# Mutating a nanobody against a RimI-like acetylase

The nanobody covered a largely helical surface of its target, the ribosomal protein S18 acetylase RimI-like enzyme from Intrasporangiaceae. Prolines and leucines formed a nonpolar patch there, bordered by glutamates and by neighbouring loops and strands.

Target sequence: MSRPQVLVRRIDSSQTPSLAPLWLAQRVESGTSAEAAERALSEGTLEQALARPEVVAFLATTDAGEAVGYAVLTDTTGAVFSDAPSVGLDQLFVATAWRRHGVARHLLSAAATYADRSGAEQIVGHVPAGQRDANRFFARLGFTPTTVRRVTTPAALQRRLAAATSGAVSRAPLGSLEQVLLRRRSARGRALREAAGAR

Starting nanobody: EVQLVESGGGLVQAGGSLRLSCAASGFTVSKYLMGWYRQAPGKQRVVVASIFKSFLTLYPDSVKGRFTISRDNAKNTVYLQMNSLKPEDTAVYYCAKIEPSSNWVGLHWGQGTQVTVSS

All structures and mutation effects described here came from computation, and none was measured experimentally. Each candidate was made from, and compared with, the best design so far, called the working design. Numbering runs sequentially along each chain and follows no antibody scheme.

## 1. Phe52Leu

Incorporating Phe52Leu was predicted to reduce affinity sharply. In the binder's CDR2, Phe52 had rested against target Leu24, Glu38 and Leu41, and the mutant could not be placed reliably. Leucine is hydrophobic too, so the ring's size and flat face probably mattered.

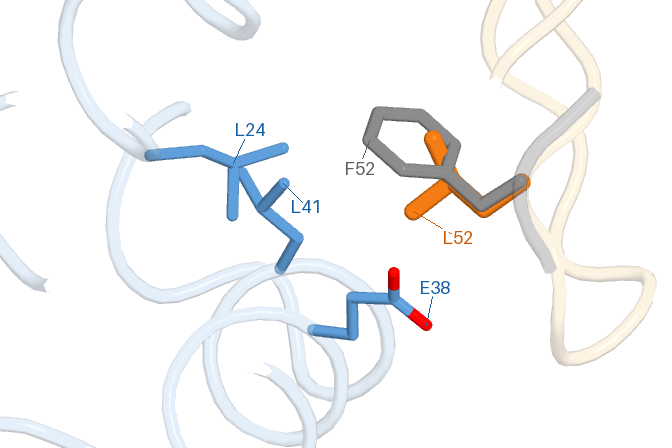
Phe52Leu beside target Leu24, Glu38 and Leu41, with the old side chain gray, the new one orange and target residues blue. Only one of the repeated predictions is pictured each time, with dashes for its possible hydrogen bonds; the text goes by what most predictions agree on, which may be fewer bonds.

## 2. Asn103Phe

Asn103Phe was classified computationally as strongly affinity-reducing. This CDR3 asparagine had formed backbone-to-backbone hydrogen bonds with target Thr96 and Ala97. No trustworthy complex emerged with phenylalanine, perhaps because its bulk kept the two backbones apart.

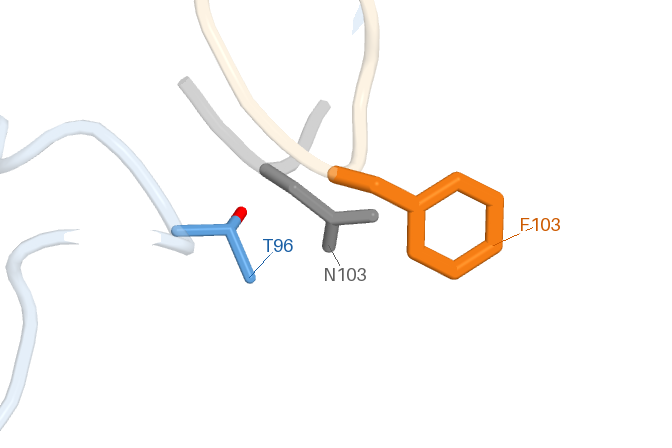
Asn103Phe next to target Thr96.

## 3. Val105Tyr

With Val105Tyr, the complex was predicted to form about as readily, and valine stayed. This CDR3 side chain kept its contact with target Leu22 and exchanged Pro21 for Ala95. Binder Asn103 lost its backbone bonds and binder Gln44 its contact with target Leu7, so new packing may have merely offset losses elsewhere.

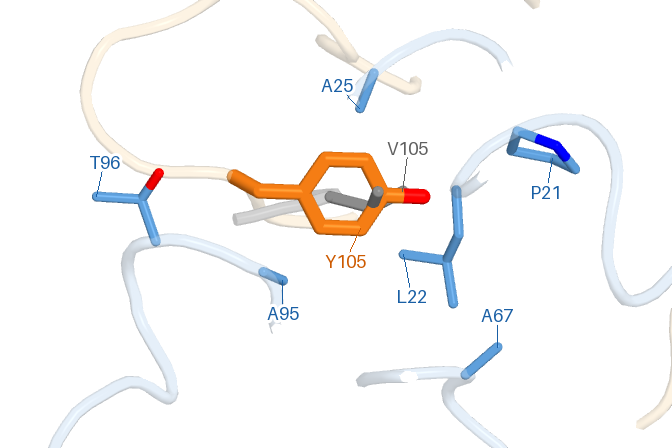
Val105Tyr among target Pro21, Leu22, Ala25, Ala67, Ala95 and Thr96.

## 4. Leu56Gln

The next candidate carried Leu56Gln, which greatly diminished predicted binding. Leu56 in CDR2 had lain against target Leu41 and Ser42, whereas the mutant had no dependable binding geometry. A polar amide was probably a poor partner for the target's leucine.

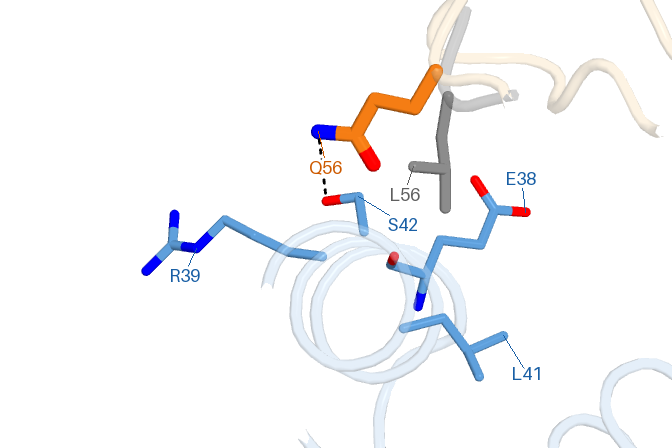
Leu56Gln near target Glu38, Arg39, Leu41 and Ser42.

## 5. Asn103Ser

Judged against the working design, Asn103Ser made little difference to predicted binding and was not adopted. Serine kept the backbone bond to target Thr96 and lost the one to Ala97. The asparagine's side-chain amide therefore seemed dispensable.

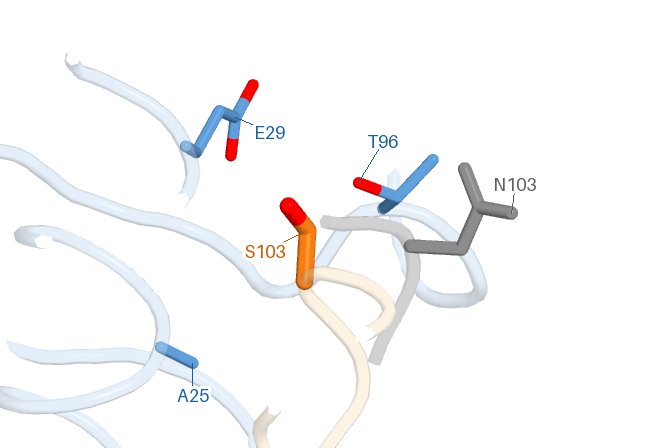
Asn103Ser near target Ala25, Glu29 and Thr96, with the old binder laid onto the new pose.

## 6. Ser54Arg

The computed binding outlook for Ser54Arg was negative. Ser54 in CDR2 had hydrogen-bonded to target Glu38. Arginine could in principle pair with that glutamate, but the mutant's placement was uncertain, suggesting that a short hydroxyl fitted better than a long, charged side chain.

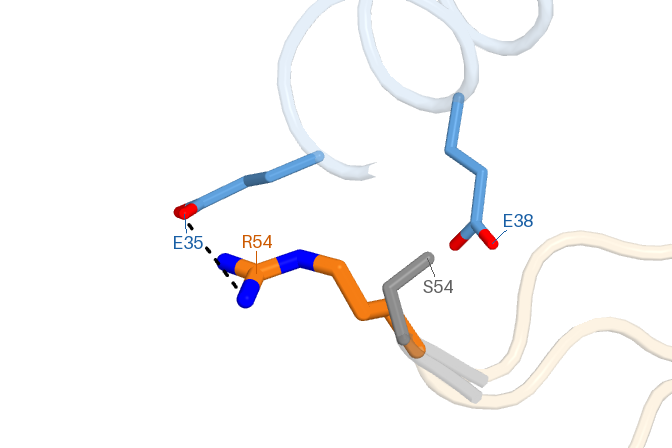
Ser54Arg beside target Glu35 and Glu38.

## 7. Ser102Gly

Introducing Ser102Gly lowered predicted affinity substantially. Ser102 in CDR3 had touched target Glu29 and bonded through its backbone to target Thr96. The glycine variant yielded no convincing complex, possibly because removing the side chain cost packing and loosened the loop.

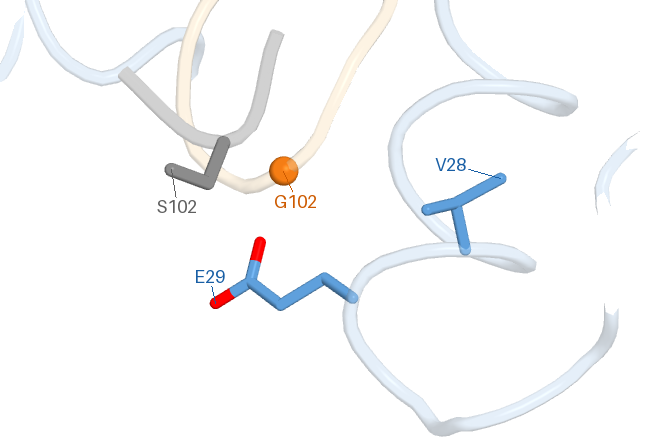
Ser102Gly beside target Val28 and Glu29.

## 8. Phe52His

The predictions classed Phe52His as severely affinity-reducing. No reliable arrangement replaced the phenyl ring's packing against target Leu24, Glu38 and Leu41. Histidine is aromatic but smaller and more polar, so, taken with the leucine result, this site appeared to need a large nonpolar ring.

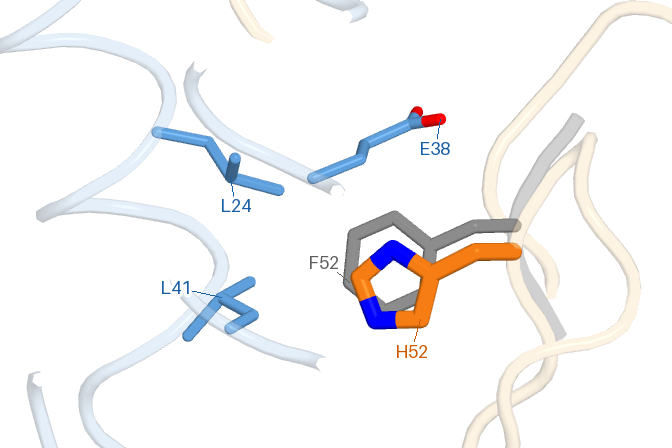
Phe52His with target Leu24, Glu38 and Leu41.

## 9. Ser54Pro

After Ser54Pro, the complex was expected to form far less readily. Proline lacks the hydroxyl that had bonded to target Glu38, and the model could not settle on a binding mode. Its ring also restricts the backbone, which may have distorted CDR2.

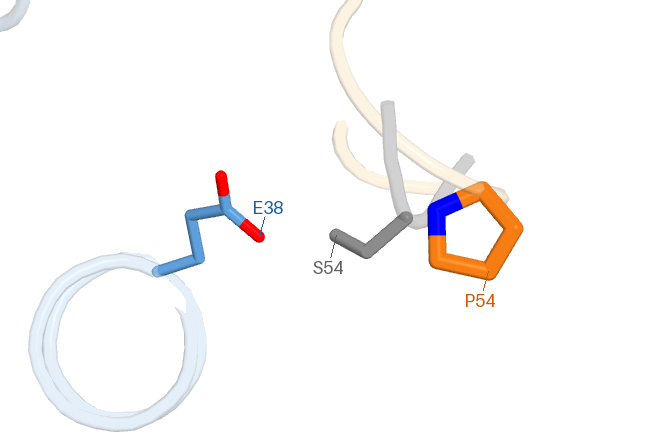
Ser54Pro next to target Glu38.

## 10. Asn103Gly

When Asn103Gly was examined, predicted binding was greatly enhanced, and this candidate became the working design. Glycine kept the backbone-to-backbone bond with target Thr96, bonded to that residue's side chain as well, and switched its other backbone partner from target Ala97 to Ala25. Binder Pro100 gained packing against target Pro21, while binder Ser102 gave up its Glu29 packing and Thr96 bond.

Since serine had brought no gain, being small was apparently insufficient. Glycine probably allowed a closer approach, or a backbone turn that side chains disfavor.

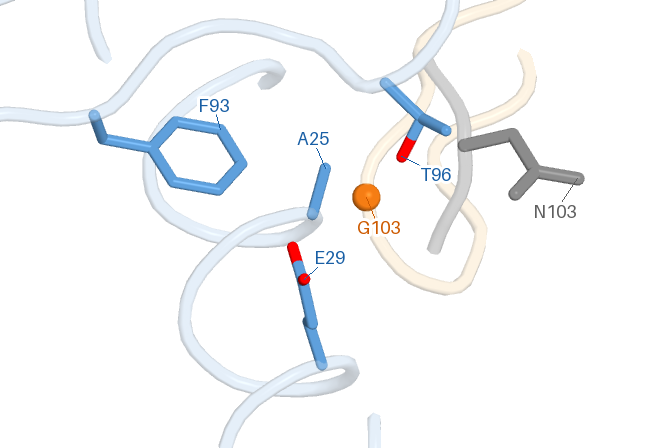
Asn103Gly near target Ala25, Glu29, Phe93 and Thr96, with the old binder superimposed on the new pose.

## 11. Ser102Val

Compared with the new working design, Ser102Val conferred much weaker predicted binding. Serine had by now only grazed the target. Valine pressed against target Glu29, and binder Gly103 gained a bond to that glutamate while losing the one to target Ala25. The branched side chain may have pushed the loop out of position.

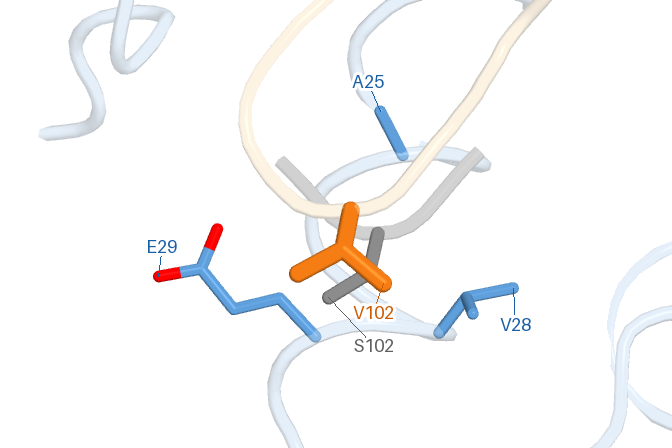
Ser102Val beside target Ala25, Val28 and Glu29.

## 12. Val105Tyr

For Val105Tyr, now alongside Gly103, the modelled binding outlook was unfavorable. Tyrosine met target Glu66 in place of valine's nonpolar partners, Pro21 and Leu22. Binder Pro100 also lost target Pro21, and binder Gln44 lost target Leu7. A previously neutral mutation had become costly, perhaps because the rearranged CDR3 accommodated the ring less well.

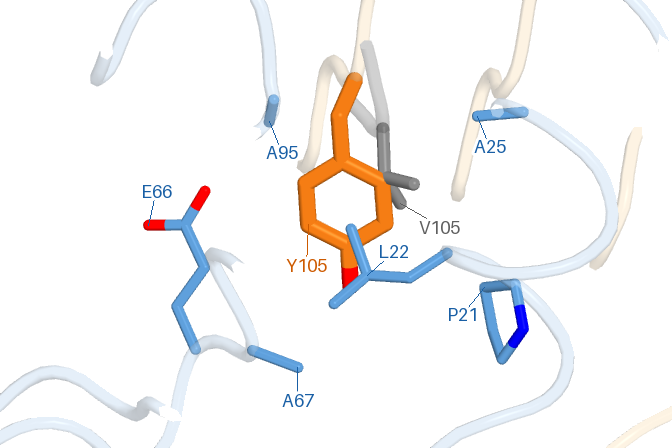
Val105Tyr among target Pro21, Leu22, Ala25, Glu66, Ala67 and Ala95.

## 13. Pro100Val

Incorporating Pro100Val was predicted to boost affinity, and it was carried forward. This CDR3 position contacted target Pro21, Leu24 and Ala25 both before and after, while binder Gln44 lost its packing against target Leu7. The contacts did not explain the gain, though valine may have fitted the nonpolar helix face more snugly.

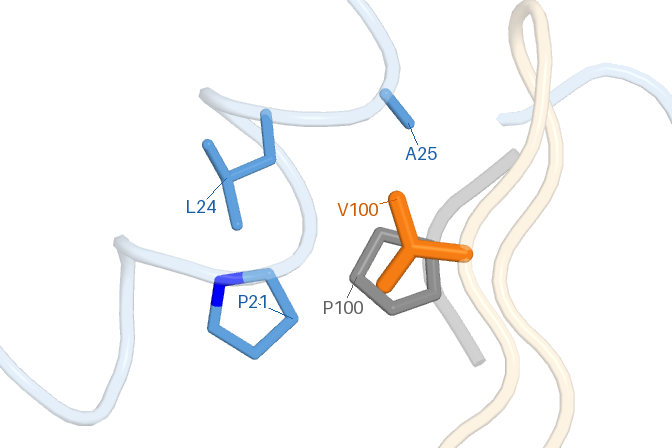
Pro100Val against target Pro21, Leu24 and Ala25.

## 14. Gly103Met

Gly103Met fell among the mutations computed to reduce affinity heavily. Methionine retained the bonds to target Thr96, but its backbone paired with target Ala97 instead of Ala25, as asparagine's had. This supported the idea that reaching Ala25 depended on having no side chain here.

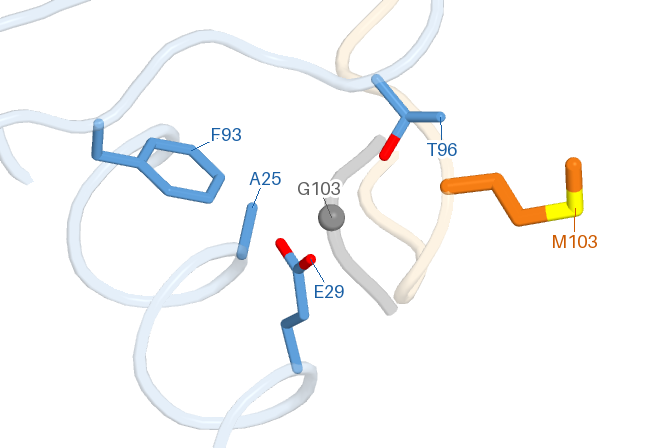
Gly103Met near target Ala25, Glu29, Phe93 and Thr96.

## 15. Leu107Tyr

With Leu107Tyr, the complex was predicted to form more readily, and the mutation was kept. The CDR3 tyrosine preserved leucine's packing against target Glu66 and added a hydrogen bond to the backbone of target Ala67, which leucine's side chain cannot make.

Elsewhere in the binder, Trp109 gained a hydrogen bond to target Glu66, the Ser54 backbone bonded to target Glu38, and Gln44 regained target Leu7. The benefit may thus have been spread across the interface.

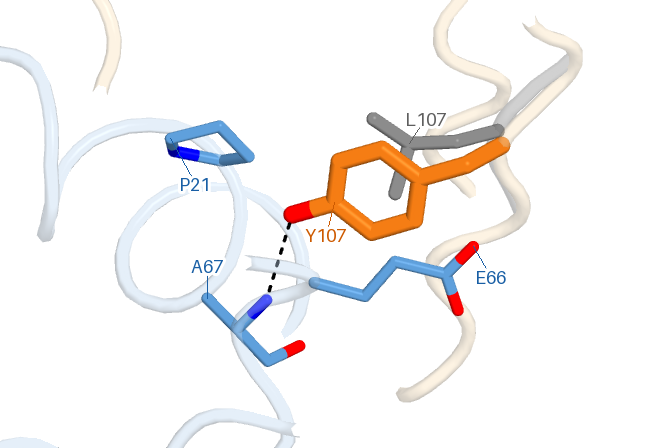
Leu107Tyr beside target Pro21, Glu66 and Ala67.

## What this target wants from a binder

The best design overall was Pro100Val/Asn103Gly/Leu107Tyr. It had a confidently modelled interface and was predicted to bind far better than the starting nanobody.

Final sequence: EVQLVESGGGLVQAGGSLRLSCAASGFTVSKYLMGWYRQAPGKQRVVVASIFKSFLTLYPDSVKGRFTISRDNAKNTVYLQMNSLKPEDTAVYYCAKIEVSSGWVGYHWGQGTQVTVSS

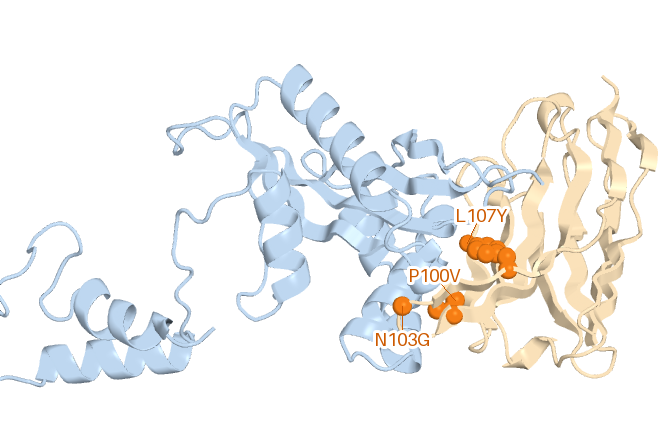
The whole final complex, with the target pale blue, the binder pale orange and the side chains of Pro100Val/Asn103Gly/Leu107Tyr as orange spheres.

In CDR3, the predictions favored compact hydrophobic residues, Val100 and Val105, over the target helix bearing Pro21, Leu22 and Leu24. They preferred glycine at 103, bonding through its backbone to target Ala25 and Thr96, and tyrosine at 107, combining packing with a hydrogen bond at the target's Glu66 and Ala67. Serine fared best at 102, despite making little contact once Gly103 was present.

In CDR2, they favored a nonpolar aromatic ring at 52, a small hydrogen-bond donor at 54 facing target Glu38, and a hydrophobic residue at 56 against target Leu41. The framework also made contacts, including Gln44 with target Thr61 and a salt bridge from Lys64 to target Glu47, but these positions were never varied.

The predictions argued against smaller or more polar replacements for binder Phe52, arginine or proline at 54, glutamine at 56, glycine or valine at 102, bulky residues at 103, and tyrosine at 105 in combination with Gly103.